Tuning a nanobody against a DUF3221 protein

The starting design was a 115-residue nanobody that sat across the strands and neighbouring loops of its target, a DUF3221 domain-containing protein from Eubacteriales. Every structure and binding effect described here was computed, not measured.

Target sequence: MAYGLINFFNDKNNVTFNAVIVEVKENSILVTPEEGSNELKSADLIVVSIREKTKIIDENKNKLAITDLKENQKVVIYYDGLIAESYPAQILNCHKIKLVS

Starting nanobody: EVQLVESGGGLVQTGDSLRLSCAASGSTSGINLMAWFRQAPGKQRELVARVLLMENIAYADFAKVRFTISRDTAKQTVYLQMSSLRPEDTAVYYCAVVRSMKRYWGQGTQVTVSS

Predicted structure:
């Protein structure tokens, strides 16, 4: 069984963390990682680009639009594990955002 | 533009407590995050704690037991209560806020903890 090999390749394209939305823009959100996340150690503020390929869903997997996202909502960010160093830091390759609350 | 003025730093002894304050002025409507950072000599500036408008709080690991962040939204002021201070807490402490996707910094206040 190749479970370890599959996890290895998936880890490069499916890293996740919990965050809170600080601001919403037309094609991005500014988030702050929640306490305890590794991403908080790297940056307290991250701009997450939202592209056509970025899926936005709720906990029931219903499709949402960026206009459904609001400040102070909790989300899970699914991305490729790369955070570009800038002010704020940037996630350029987010494939999914899950609205938790 | 947002201006930030920190106060409350100083020289204290190991075990003491200290309360930092940071007042925001200018165009302060729409501030949605306030934070404290610190920078010790020879080290990079690091997050101490941040608080959102709806009171969601996160601490750095070193701070979560001994430090408490709070804010007074009416005064647009953020506080950092530091307890059981240690020499390794010696640093310049910086206030920061976020408004309209921009971060603003204060000038910093020195905290020095002696043995």
């Amino acid at each position: 069984m190749a479970y370890g090999l599959i996890n290895f390749f998936n880890d490069k394209n499916n890293v996740t963390f919990n965050a809170v939305i600080v601001e919403v823009k037309e094609n991005s959100i500014l988030v702050t990682p929640e306490e305890g996340s590794n991403e908080l150690k790297s940056a307290d503020l991250i701009v997450v680009s939202i592209r056509e390929k970025t899926k936005i869903i709720d906990e029931n997997k219903n499709k949402l639009a960026i206009t459904d996202l609001k400040e102070n909502q909790k989300v899970v960010i699914y991305y490729d594990g790369l955070i570009a160093e800038s002010y704020p830091a940037q996630i350029l390759n987010c494939h999914k955002i899950k609205l938790v609350s | 533009e947002v201006q930030l003025v920190e106060s409350g730093g100083g020289l204290v002894q190991t075990g003491d407590s200290l309360r930092l304050s940071c007042a925001a002025s200018g165009s302060t409507s729409g501030i949605n995050l306030m934070a404290w950072f610190r920078q010790a000599p020879g080290k990079q500036r690091e997050l101490v704690a941040r608080v959102l408008l709806m009171e969601n709080i996160a601490y750095a690991d070193f701070a979560k037991v001994r430090f408490t962040i709070s804010r007074d939204t009416a005064k647009q002021t953020v506080y950092l209560q530091m307890s059981s201070l240690r020499p390794e807490d010696t640093a310049v402490y910086y206030c920061a806020v976020v408004r309209s996707m921009k971060r603003y910094w204060g000038q910093g206040t020195q905290v020095t903890v002696s043995s």

Numbering runs sequentially along each chain, without an antibody scheme. The nanobody's CDR1 met target V22, E23 and T32, while CDR2 stretched from V20 and N72 across T32 to E35. CDR3 touched target E23, K25, L30, D44 and L45, and framework residues reached E35, L40 and D44. Each mutant was built on the baseline, the best design up to that point, and compared with it.

N32V/L33R/I57V was predicted to be severely damaging. Binder N32 had hydrogen-bonded to target E23 and the V22 backbone, L33 had rested on target T32, and I57 had only grazed E35. The mutant could not be placed reliably on the target. Valine cannot make asparagine's side-chain bonds, and arginine put a charge at a packing position, so either may have contributed.

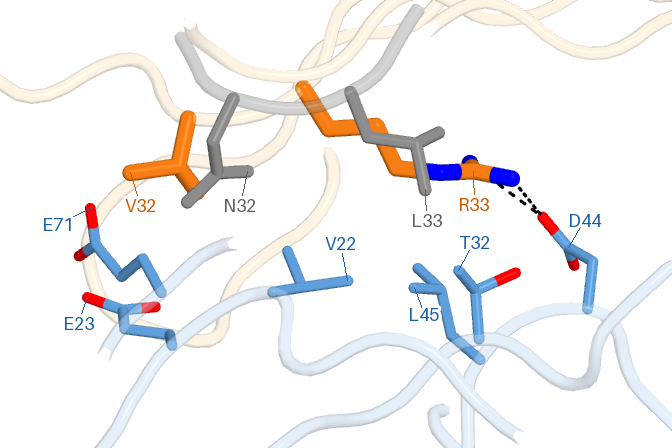
L33R and N32V near target V22, E23 and T32, with old side chains gray, new ones orange and target residues blue. In every panel, a dashed line is a polar contact in that particular model; the text follows the consensus of the predictions, so the two can differ.

R50Y, in CDR2, came out far behind in the prediction. The arginine had lain against target T32, hydrogen-bonding to it and to the P33 backbone, whereas tyrosine gave no trustworthy pose. A rigid ring probably could not replace a long, flexible hydrogen-bond donor here.

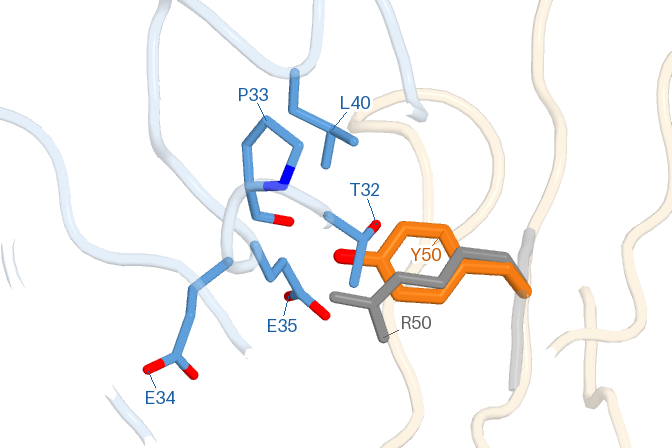
R50Y laid onto the earlier pose, near target T32 and P33.

Y59N/V98K/S100Y underperformed badly in silico, leaving the binding mode uncertain. Binder Y59 and S100 had bonded through their backbones to target E35 and E23, and V98 had packed against target L45. Lysine beside that leucine or tyrosine's bulk in CDR3 may have been disruptive.

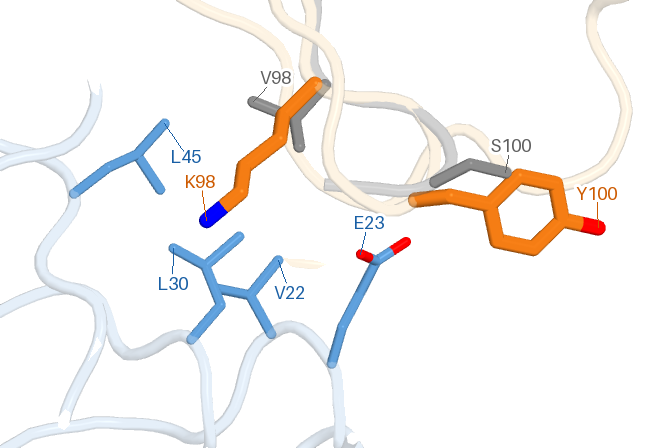
V98K and S100Y laid onto the earlier pose, near target E23 and L45.

L53T was predicted to be advantageous and became the baseline. This CDR2 leucine had made no stable contact. Threonine just brushed target N72, while binder N56 gained packing against target V20. A smaller, polar residue may have suited this edge better, though such light contacts explain the gain only partly.

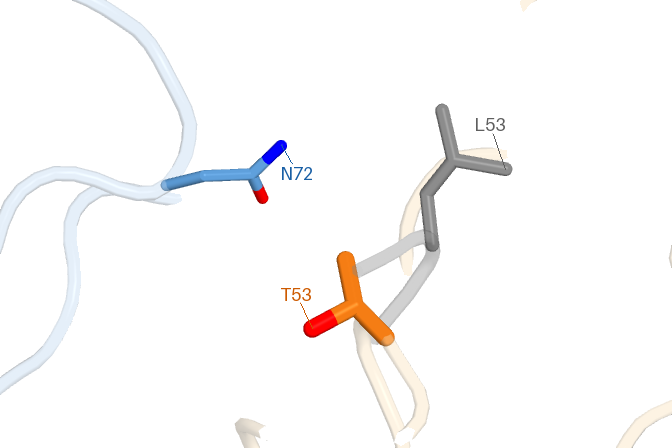
L53T beside target N72.

L33I/L52Y/I57R fell far behind the new baseline in the prediction. Binder I33 added target L45 to the leucine's contacts, and R57 still only skimmed E35. Y52 kept target V20 and V22 and bonded to the N72 backbone, but left T32. Meanwhile, binder N32 lost its bond to V22, S100 its bond to E23, and R103 its packing on L45. The larger ring may have shifted the nanobody, loosening distant contacts.

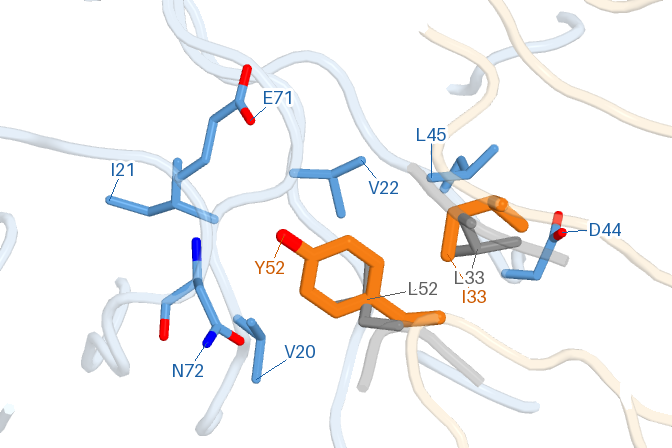
L52Y and L33I among target V20, V22, L45 and N72.

L33M/R50K/I57R underperformed in silico. Binder M33 reached target L45 as well as V22 and T32, K50 kept the arginine's bonds to T32 and P33, and R57 hardly met E35. These contacts did not account for the decline.

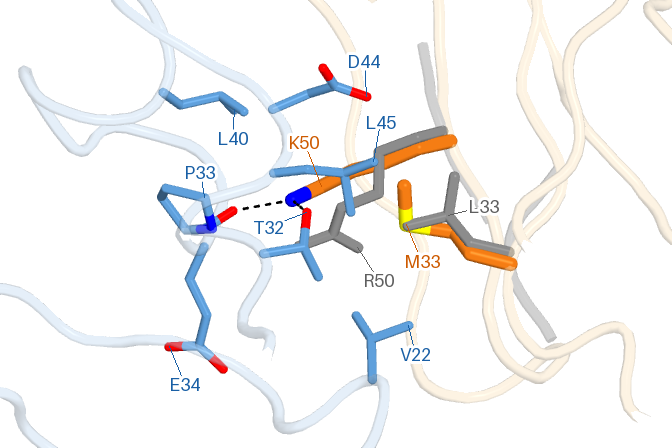
R50K and L33M near target V22, T32, P33 and L45.

S29F/N32S/M54N outperformed the baseline in silico and was carried forward. Position 29 made no lasting contact before or after. Binder S32 kept the hydrogen bond to target E23 but gave up the one to V22. N54 packed against target N72, where methionine had no longer held steady contact, and binder T53 now hydrogen-bonded to E71 and N72. Binder L52 lost V22, and N56 lost V20. A better polar match around E71 and N72 plausibly outweighed those losses, but no single substitution could be credited.

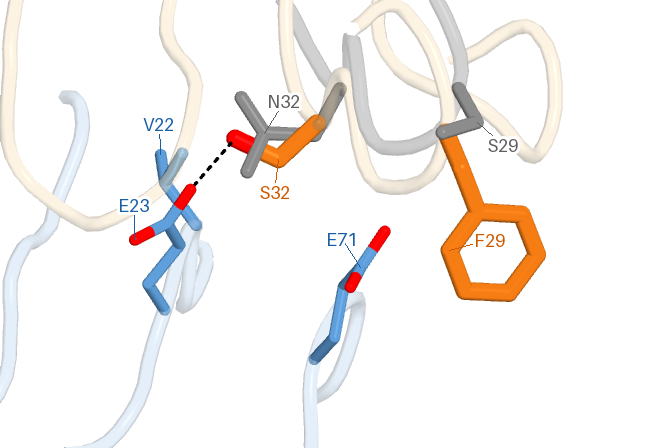
N32S and S29F, with target V22, E23 and E71.

R103Y, in CDR3, was predicted to be damaging. Arginine had formed a salt bridge with target D44 and packed on L45. Tyrosine hydrogen-bonded to D44 and packed against D44, L45 and Y87, and binder D61 gained a salt bridge to target K41. The charge pairing at D44 apparently mattered more than these additions.

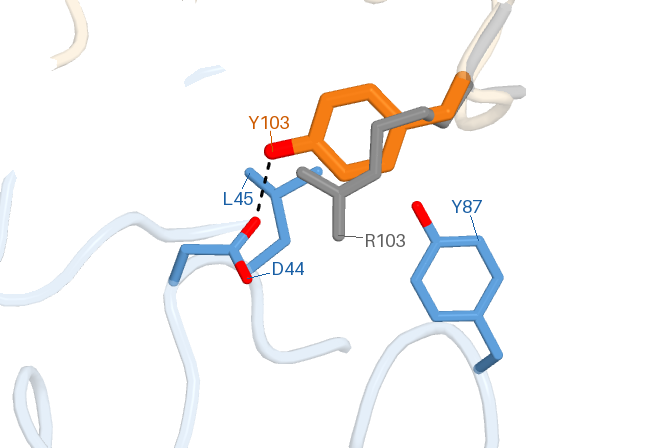
R103Y with target D44, L45 and Y87.

S32G/R50K/R99L came out well behind in the prediction, a large loss. Glycine dropped the serine's bond to target E23, K50 again preserved the arginine's contacts, and position 99 remained marginal to E23. Binder V98 gained target V22, but T53 lost its bond to E71. Since both R50K mutants had declined, lysine may be an imperfect stand-in, although it was never tested alone.

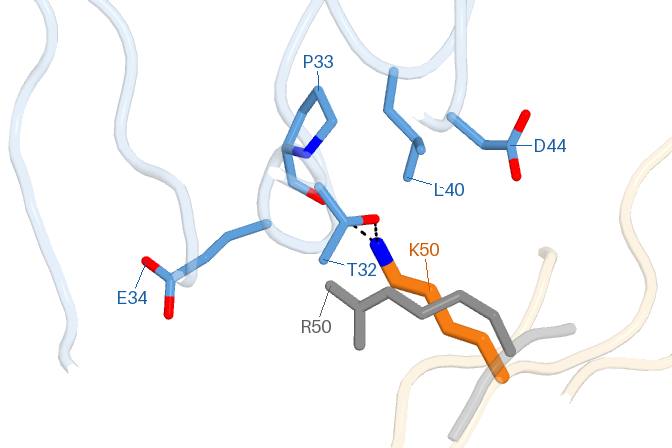
R50K near target T32 and P33.

S32N/T53S/N54D was predicted to be heavily damaging. The restored binder N32 bonded to target E71 and the V22 backbone instead of E23. S53 kept the threonine's bonds, D54 still packed on N72, and binder D61 paired with target K41. With so much retained, the cause was unclear, though aspartate near the acidic E71 could have been unfavorable.

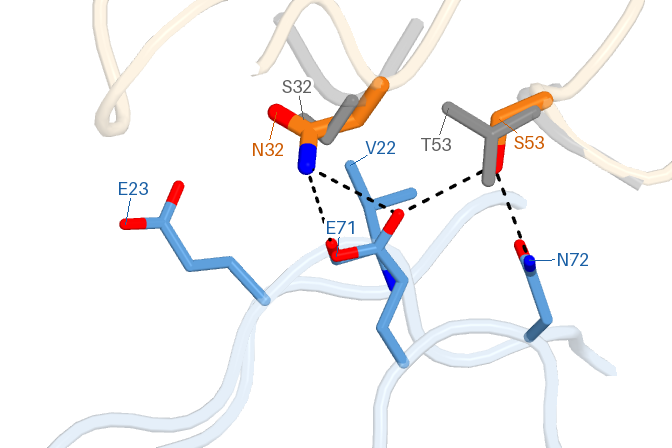
S32N and T53S with target V22, E23, E71 and N72.

N54G was predicted to be tolerated, with no real change, and the baseline stayed. Glycine replaced the asparagine's packing on target N72 with a backbone hydrogen bond. Binder N56 picked up target V20 and E34, while T53 lost its bond to E71. These exchanges seemed to cancel out.

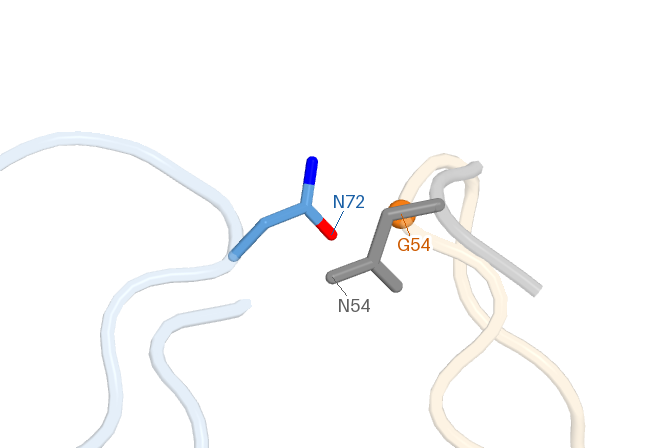
N54G beside target N72.

L52F/R99Y/R103L underperformed by a wide margin in silico and yielded no dependable complex. Binder L52 had packed on target V20 and T32, while R99 had scarcely reached E23. Ring bulk at 52 was a plausible problem, as was leucine's inability to replace the R103 salt bridge to target D44.

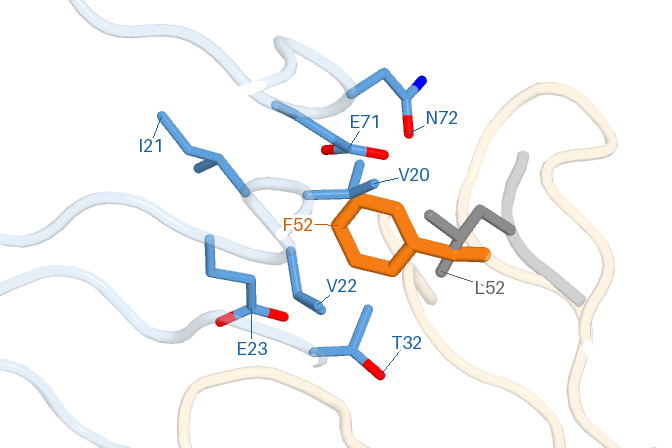
L52F laid onto the earlier pose, near target V20, V22 and T32.

For S32N/L52S/R99H, the predicted damage was also large, and the pose was unresolved. The substitutions altered the binder's hydrogen-bonding partner for target E23, its packing on V20 and T32, and the peripheral R99. The starting design had docked with N32, so shrinking L52 to a polar serine seemed a likelier cause.

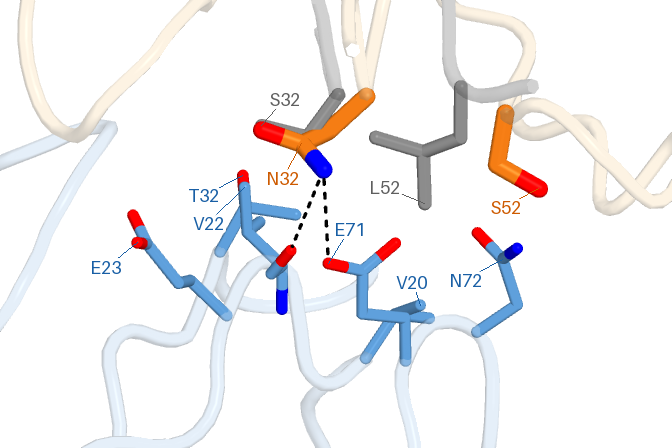
S32N and L52S near target V20, E23 and T32.

G30E/L52W/Y59F came out far behind in the prediction, again without a credible pose. Binder G30 had lain at the fringe of target E23, where glutamate might be repelled. Tryptophan may have overfilled the leucine's site on V20 and T32. Phenylalanine could in principle have kept the Y59 backbone bond to target E35.

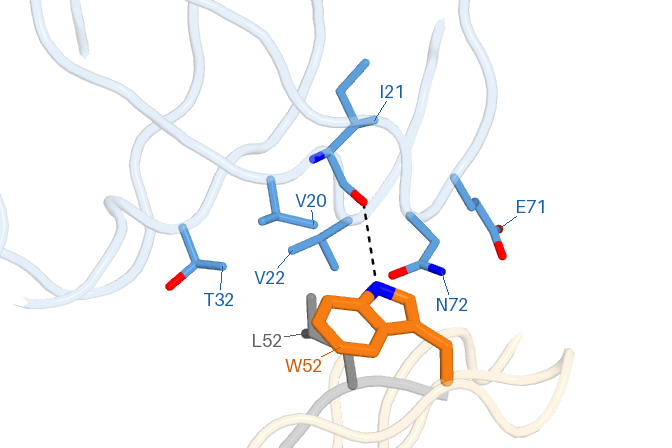
L52W near target V20, V22 and T32.

S32G alone performed about level with the baseline in silico and was not adopted. Glycine lost the serine's packing and its bond to target E23, and only brushed V22 and E71. That bond therefore looked dispensable, which pointed to R50K, R99L or the combination as the trouble in S32G/R50K/R99L.

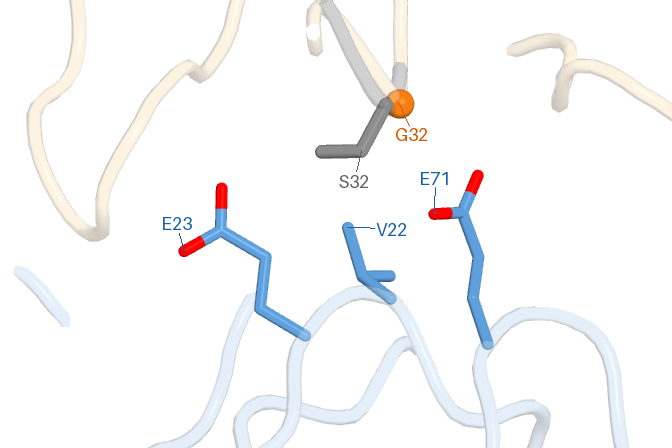
S32G with target V22, E23 and E71.

N54D/S100N/M101F was predicted to be very damaging. Binder D54 left target N72, and N100 lost the backbone bond to E23. M101 had also bonded to E23 and lain across E23, K25 and L30, but F101 turned up against V20 and E34. The nanobody had evidently docked differently, perhaps because the ring fitted the methionine's site poorly.

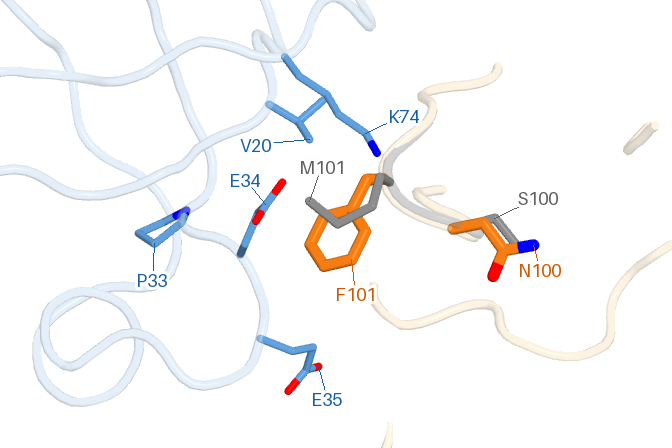
M101F and S100N, with the old binder laid onto the new pose, near target V20 and E34.

R50Q/Y59L/R99Y underperformed sharply in silico, with no convincing placement. Binder R50 had held target T32 and P33, Y59 had bonded to E35 through its backbone, and R99 had made little contact. Shorter, neutral glutamine may have failed to replace the arginine, in keeping with R50Y, though the other substitutions could have contributed.

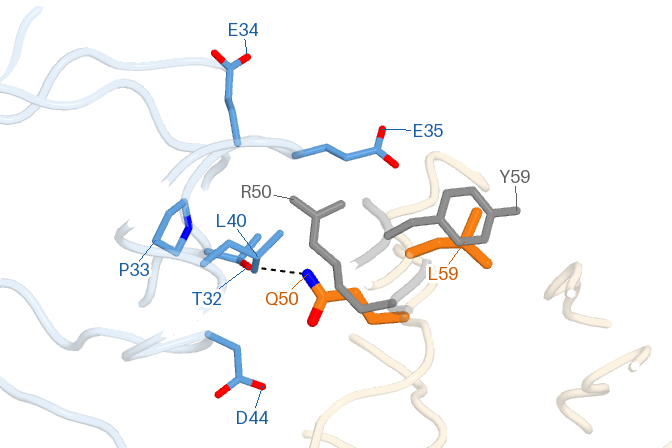
R50Q and Y59L near target T32, P33 and E35.

The best design overall was S29F/N32S/L53T/M54N, which came out far ahead of the start in the prediction and had a confidently modelled interface.

Final nanobody: EVQLVESGGGLVQTGDSLRLSCAASGSTFGISLMAWFRQAPGKQRELVARVLTNENIAYADFAKVRFTISRDTAKQTVYLQMSSLRPEDTAVYYCAVVRSMKRYWGQGTQVTVSS

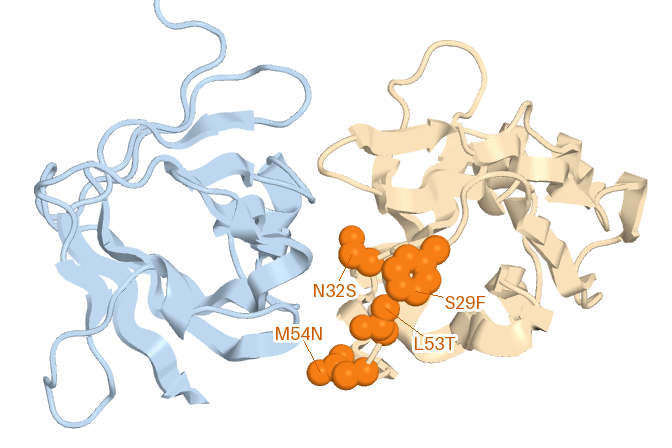
The final complex, with the target pale blue, the binder pale orange and side chains that differ from the start as orange spheres.

Against this target, the predictions favor arginine at binder position 50, bonding to target T32 and P33, and at 103, pairing with D44. Tyrosine at either was unfavorable on its own. They also favor moderately sized hydrophobic residues: binder L33 on target V22 and T32, L52 on V20 and T32, V98 on L45, and M101 across E23, K25 and L30. That evidence is less direct, since these were only changed in combinations. The best model also kept backbone bonds from binder S100 and M101 to target E23 and from Y59 to E35, the K64 salt bridge to E35, and F37 and L47 against D44.

The room for predicted improvement lay beside target E71 and N72, which suited a small polar threonine at binder 53. Position 54 accepted asparagine or glycine, and 32 serine or glycine. The predictions argue against rings or serine at 52, aspartate at 54 and a ring at 101, all judged from combined mutants, and against giving up the salt bridge to target D44 for extra packing.